# A helical minibinder against Nocardia YjhB

The target is the NUDIX-family ADP-ribose pyrophosphatase YjhB from Nocardia: MSEQHFRAHALLIRAGKVLLHRVPDRGDVWEIPGGSVAPDETPAEVARREVTAETGLDVLVADELTHFVDSAGDTHTITFGCFENEVHPEADPTPADFQWMSYEQATHLPLAWHVRKTLEHADALGMLS

The starting binder has 63 residues: SFEELSKEEKEKVIQKIIVKGWKLLQKIQEDMKKAGFSEEERRATRKRISREIYKLYKELRAL

Co-folded model of the target and the binder:
């Protein structure tokens, strides 16, 4: 029997920029917050939890942007649009290992494959600058 | 007026509008659940309204 695995991620958008972090352990690719979804969780709950755990930011999880399934059909990668609940230009608790990037800046980075595809979709929706 | 704002100022105003839209959708989802709407009905409503929010976001950023 095939076991299904879910991962949930959050594309956090602030004023048209996206929050990315570099993951040295994986060949310096840039990623978005996320994690594995346990059977008793929803992907949206995981996305919200992982953003807050990784960044300390208080966020709202919007609807699903992308849902990819690997070629074996076993692993699902789901990404939600995400926004800070309050826009505070003077307050920036963003950890130093995270960067806010425009779409143009992000496209020049070595991105995880699901991140690149999700950014292309979000840009097509008019969400990025 | 909105057109006189800098690009950065415009984006902040747009984000405030969009966040209010998403918060309203969350409230609608909660109210529908309390009213006994099925998961299918709630999902359909969420998808429809989400599309309108994204469309509004795109339109506002084009101004």
């Amino acid at each position: 029997m095939s076991e299904q695995h879910f991962r949930a991620h959050a594309l956090l958008i602030r004023a048209g920029k996206v929050l990315l972090h570099r993951v040295p352990d994986r060949g310096d690719v840039w990623e978005i917050p996320g994690g594995s979804v346990a059977p008793d969780e929803t992907p949206a709950e995981v996305a919200r939890r992982e953003v807050t755990a990784e960044t300390g930011l208080d966020v709202l999880v919007a609807d699903e942007l992308t849902h990819f399934v690997d070629s074996a059909g076993d692993t699902h990668t789901i990404t939600f649009g995400c926004f800070e609940n309050e826009v505070h230009p003077e307050a920036d608790p963003t950890p130093a290992d995270f960067q806010w990037m425009s779409y143009e800046q992000a496209t020049h980075l070595p991105l995880a494959w699901h991140v690149r595809k999700t950014l292309e979709h979000a840009d097509a929706l008019g969400m990025l600058s | 007026s909105f057109e006189e704002l800098s690009k950065e100022e415009k984006e902040k105003v747009i984000q405030k509008i969009i966040v209010k839209g998403w918060k309203l959708l969350q409230k609608i989802q909660e109210d529908m659940k309390k009213a006994g709407f099925s998961e299918e009905e709630r999902r359909a409503t969420r998808k429809r309204i989400s599309r309108e929010i994204y469309k509004l976001y795109k339109e506002l950023r084009a101004l």

The site combines target strand residues, including hydrophobic L60, A62 and F83 and acidic D63, with loops carrying A15, V87 and, near the C-terminus, G126 and M127. The binder lays two helices across it. All structures and binding effects here are predicted by computation, not measured.

Every swap is in the binder, and each trial starts from the best design so far.

## The binder's aromatic face and the target's C-terminal loop

Trial 1 is R46Y+R61N. In the binder's second helix, R46 forms a salt bridge with target D63, while R61 only brushes target G16 and the tail from G126 to S129. Provided both swaps are present, the binder's hold is predicted to loosen, so they are dropped. The variant cannot be placed reliably on the target. Losing the positive charge beside D63 is a plausible cause, though neither swap is tested alone.

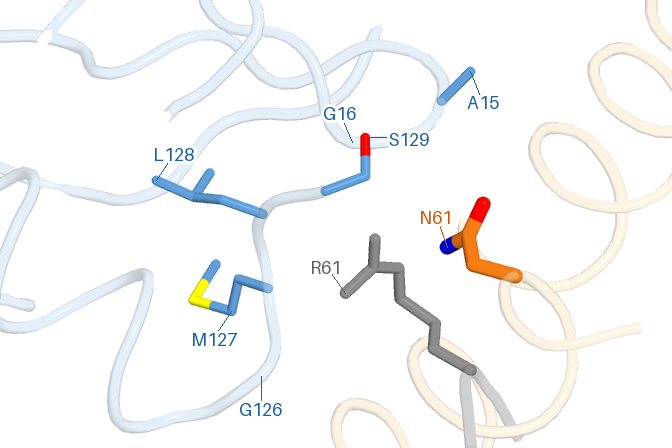
R61N, with the old side chain in gray, the new one in orange, and target residues including G16 and G126 to S129 in blue. In every panel, a dashed line is a polar contact in that particular model; the text counts only contacts that most of the models share.

Trial 2 is W22Y+Y54F+R61N. Binder W22 lies across target L60, A62, D63 and F83, Y54 rests on target L65, L125 and M127, and R61 grazes the tail. If these swaps are made, predicted binding is likely to be poorer, and the starting design stays. Both aromatic positions keep a ring, and without a dependable pose the contacts cannot explain the loss.

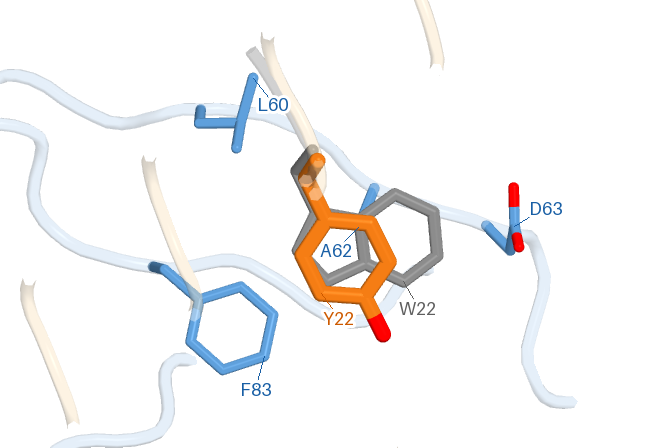
W22Y beside target L60, A62, D63 and F83.

Trial 3, Q15L+Y57I, replaces a glutamine lying against target V87 and a tyrosine lying against target M127. Here the pair sharply lowers predicted binding and is discarded. Where the new side chains sit is uncertain. Both are aliphatic, so the binder may miss a hydrogen-bonding group at 15, a flat ring at 57, or both.

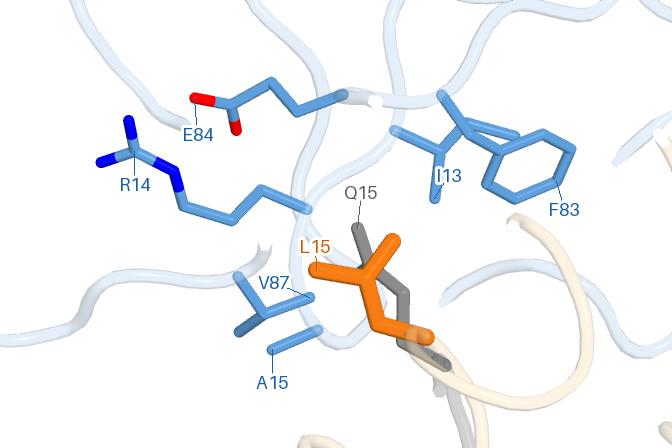
Q15L near target A15, F83, E84 and V87, with the variant laid onto the earlier design's pose.

Trial 4 is W22Y+Y57F+R61N. Binder W22 covers the patch around target L60 and F83, Y57 meets target M127, and R61 skims the tail. Together the swaps make the binder bind much worse in the prediction, so it stays unchanged. No trustworthy arrangement emerges to show why this combination costs so much.

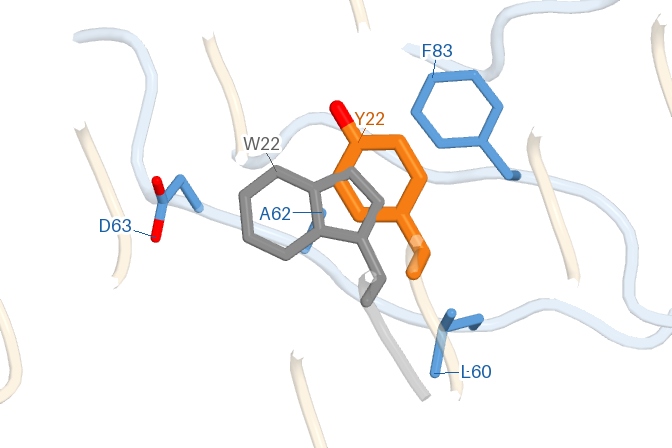
W22Y with target L60, A62, D63 and F83 around it.

## The margins of the interface

Trial 5, Q26V+R61V, changes a glutamine touching target L60 and the arginine at the edge of the target's tail. What the pair produces is far weaker computed binding, and it is set aside. The new contacts are unresolved. Valine is a poor helix former and its side chain cannot hydrogen-bond, either of which might matter at these helical positions.

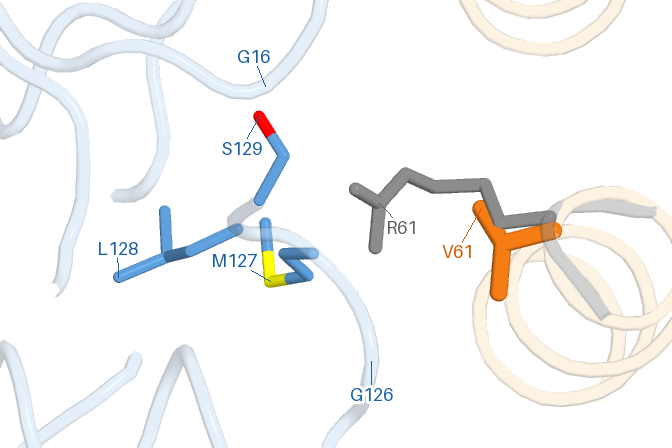
R61V near target G16 and G126 to S129, with the variant superimposed on the earlier design's pose.

Trial 6, K7N+K16I, replaces first-helix lysines that have no consistent contact with the target. Carrying these swaps, the modelled complex appears less stable than the best design so far, and the lysines stay. The pose is uncertain and the contacts offer no explanation, though an indirect effect through charge or helix stability is possible.

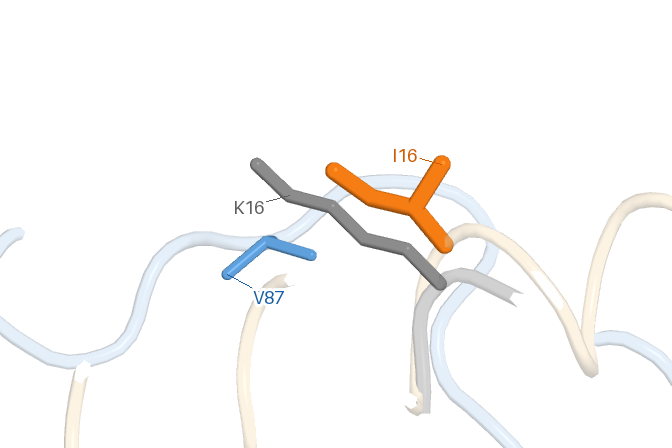
K16I shown with target V87.

Trial 7 is Y57W+R61L. Binder Y57 leans on target M127, and R61, a helical turn along, just reaches the same loop. With both swaps present, the binder's hold is expected to loosen greatly, so neither is kept. The variant has no well-defined placement. Tryptophan may be too bulky here, or leucine may be a poor partner for the loop's polar backbone.

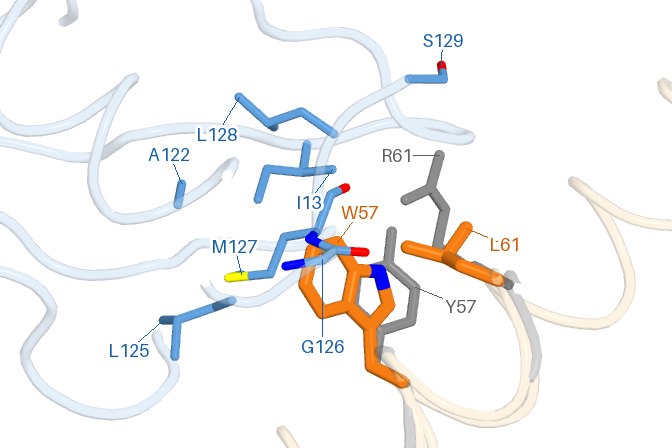
Y57W+R61L near target I13 and L125 to S129, with the variant laid onto the earlier design's pose.

Trial 8 is K23I+K58M. Binder K23 rests against target L60, and K58 against target G126. If both are replaced, modelled binding is likely to be much poorer, leaving the starting design as the best so far. No new contacts can be assigned with confidence. Lysine offers a greasy stem with a charged tip, and a wholly nonpolar replacement may suit one or both sites less well.

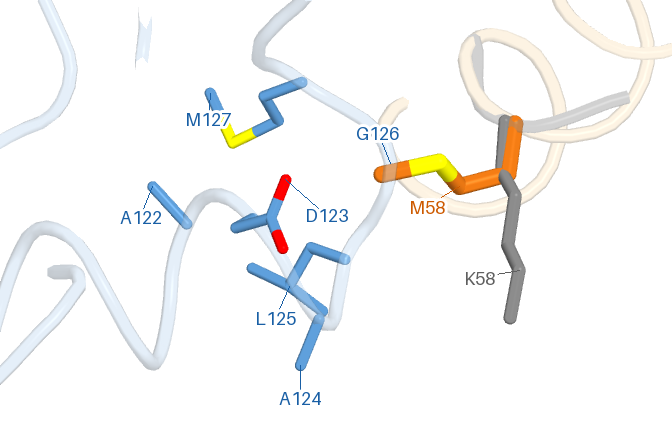
K58M beside target A122 to M127, with the variant superimposed on the earlier design's pose.

## The loops around target V87 and G126

Trial 9 is Q15H+R61N. Binder Q15 touches target V87, while R61 makes only glancing contact with the tail. Here the pair raises predicted binding, and both swaps are carried forward.

Binder H15 keeps the V87 contact and hydrogen-bonds to the backbone of target E84. Binder N61 hydrogen-bonds to the backbone of target G126 and L128 and rests on S129. Elsewhere, binder K23 gains a hydrogen bond to target N85, and binder L60 meets target A15. Binder E11 and I18 lose their packing against target A15 and F83, respectively, and S50 loses its hydrogen bond to target D63. The new backbone bonds plausibly outweigh these losses, although the earlier trials show that R61N does not guarantee a gain.

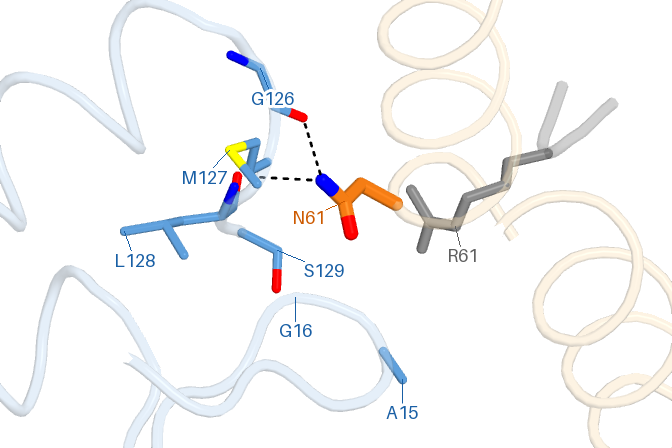
R61N beside target G16 and G126 to S129, with the old binder laid onto the new pose.

Trial 10 is E8Q+K12E. Binder E8 sits near another negative charge, target E90, and K12 now lies against target P89. These swaps make the binder bind worse in the model and are not retained. Binder Q8 grazes P89 and E90, while E12 contacts target V87 and P89. One acid leaves but another replaces a lysine nearby, which may leave this face less suited to the acidic loop.

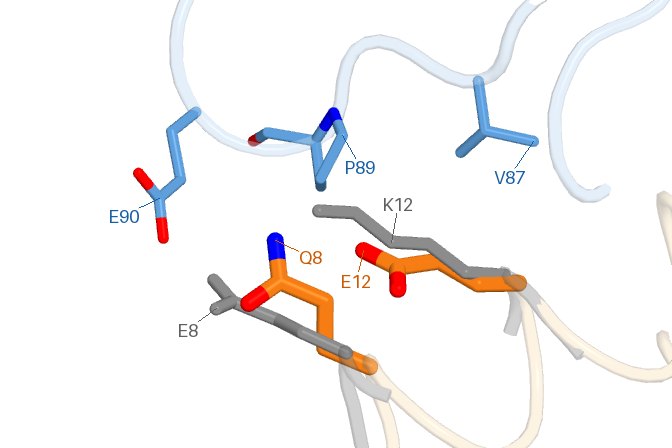
E8Q+K12E opposite target V87, P89 and E90.

## The strands at target D63 and F83, and their neighbors

Trial 11 is W22Y+R46K. Binder W22 spans target L60, A62, D63 and F83, and R46 makes a salt bridge to D63. What these swaps produce is much tighter predicted binding, giving a new best design so far.

Binder Y22 keeps the hydrophobic contacts but no longer presses on D63, and K46 preserves the salt bridge. Binder E11 regains target A15 and H15 reaches target F83, while Y54 loses target M127 and K58 loses target G126. The smaller ring may let the first helix settle better, but its effect cannot be separated from the lysine's. W22Y also appears in trials 2 and 4, so any benefit seems to depend on the surrounding sequence.

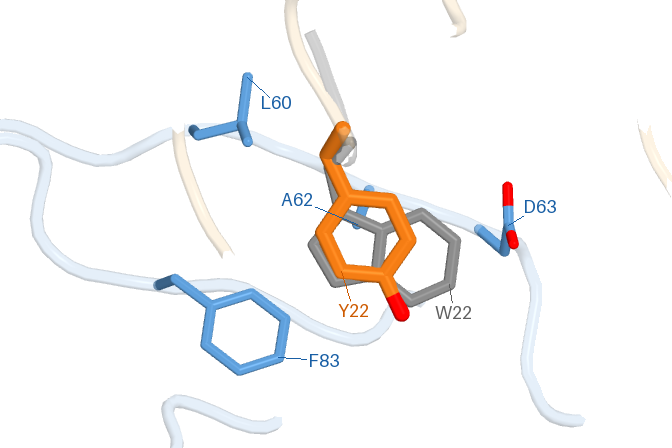
W22Y against target L60, A62, D63 and F83.

Trial 12 is S50H alone, at a second-helix serine that now scarcely reaches target D63. Carrying this swap, the computed complex appears more stable than the best design so far, and the histidine is kept. Binder H50 hydrogen-bonds to D63. The gain belongs to this swap, probably because the longer side chain spans a gap that serine bridges poorly in this pose.

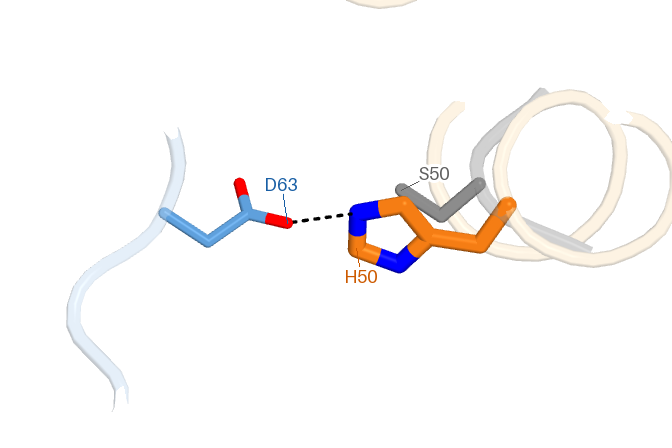
S50H next to target D63.

Trial 13 is H15R+Y57A. Binder H15 nestles against target F83 and V87 and bonds to the E84 backbone, while Y57 now covers target F83 and M127. Provided both swaps are present, the hold is predicted to loosen severely, so they are dropped. The resulting pose is unreliable. Alanine probably leaves hydrophobic surface uncovered, and flexible arginine may not reproduce the fit of histidine's compact ring.

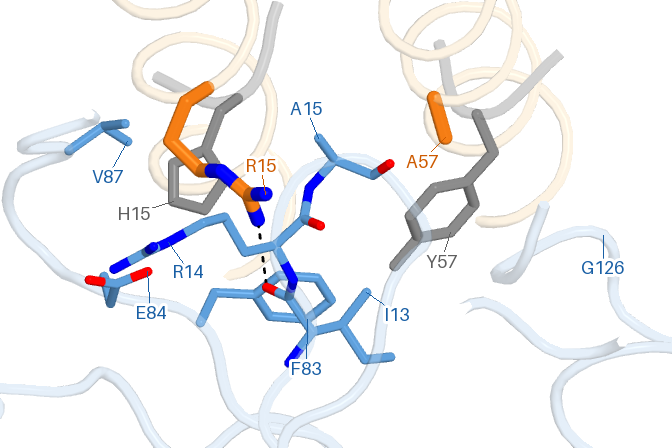
H15R+Y57A among target residues including F83, E84, V87 and G126.

Trial 14 is I18V+K46R. In the best design so far, I18 only lightly touches target F83, and K46 only lightly touches target D63. If these swaps are made, computed binding is likely to be far poorer, and neither is adopted. There is no clear pose, and such faint contacts do not explain so large a loss from conservative changes.

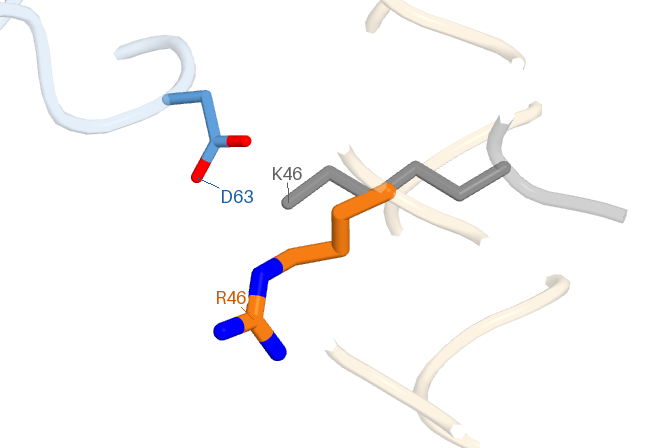
K46R next to target D63.

Trial 15, H15Q+H50S, restores two starting residues. Binder H15 engages target F83, V87 and the E84 backbone, and H50 hydrogen-bonds to target D63. Here the reversal greatly lowers predicted binding, so both histidines stay.

Binder Q15 still touches V87, but leaves F83 and bonds to the backbone of target A15 instead of E84. Binder S50 hardly reaches D63, K12 shifts from target P89 to V87, and K23 loses its bond to target N85. The drop exceeds the gain from S50H alone, suggesting that histidine at 15 matters too.

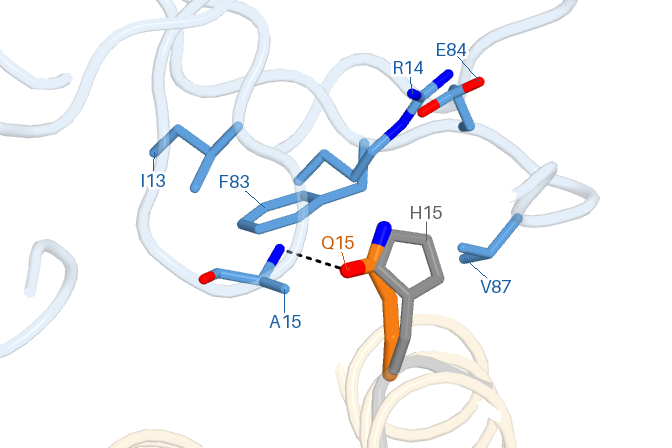
H15Q near target A15, F83, E84 and V87.

Trial 16 is E8D+Y54F+Y57F. Binder E8 brushes target P89, Y54 just reaches target L125, and Y57 sits on target F83 and M127. The swaps make the binder bind better in the prediction, and all are kept.

Binder D8 has no lasting target contact, F54 settles against L125 and M127, and F57 retains F83 and M127. Shedding the hydroxyls may suit this hydrophobic surface, though no swap is isolated. Each phenylalanine also appears in an earlier losing combination, so the advantage probably depends on the rest of the interface.

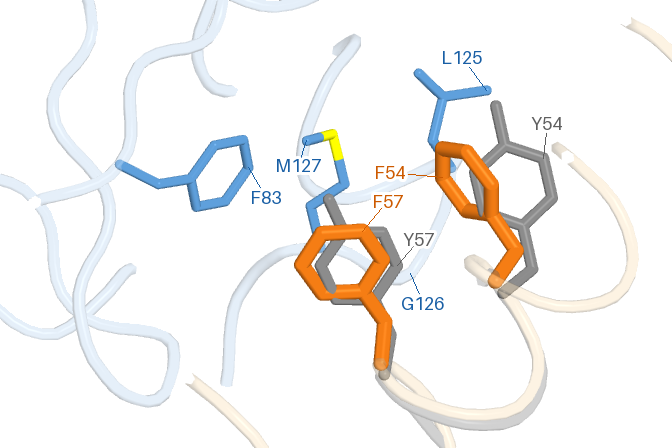
Y54F+Y57F beside target F83, L125, G126 and M127.

## The interface as a whole

The best design overall carries E8D+Q15H+W22Y+R46K+S50H+Y54F+Y57F+R61N. Its interface is confidently modelled, and its predicted binding is far better than that of the starting design.

Its sequence is: SFEELSKDEKEKVIHKIIVKGYKLLQKIQEDMKKAGFSEEERRATKKRIHREIFKLFKELNAL

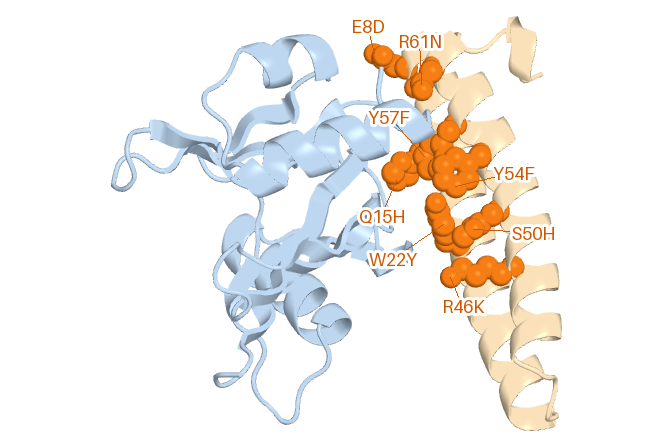
The whole final complex, with the target in pale blue, the binder in pale orange, and side chains that differ from the start as orange spheres.

The predictions favor single aromatic rings over the target's hydrophobic surface: binder Y22 on target L60, A62 and F83, binder F54 on target L125 and M127, and binder F57 on target F83 and M127. Around these, they favor polar side chains with suitable reach. Binder K46 and H50 engage target D63, H15 bonds to the target's E84 backbone, K23 to target N85, and N61 to the backbone of the target's tail. Only H50 is supported by a swap made alone.

The predictions disfavor combinations that put aliphatic residues at binder positions 15, 23, 26 or 61, remove the positive charge at 46, add an acid at 12, or give 57 alanine, isoleucine or tryptophan. Several retained swaps also occur in losing variants, so they are favored as a set and may not transfer individually.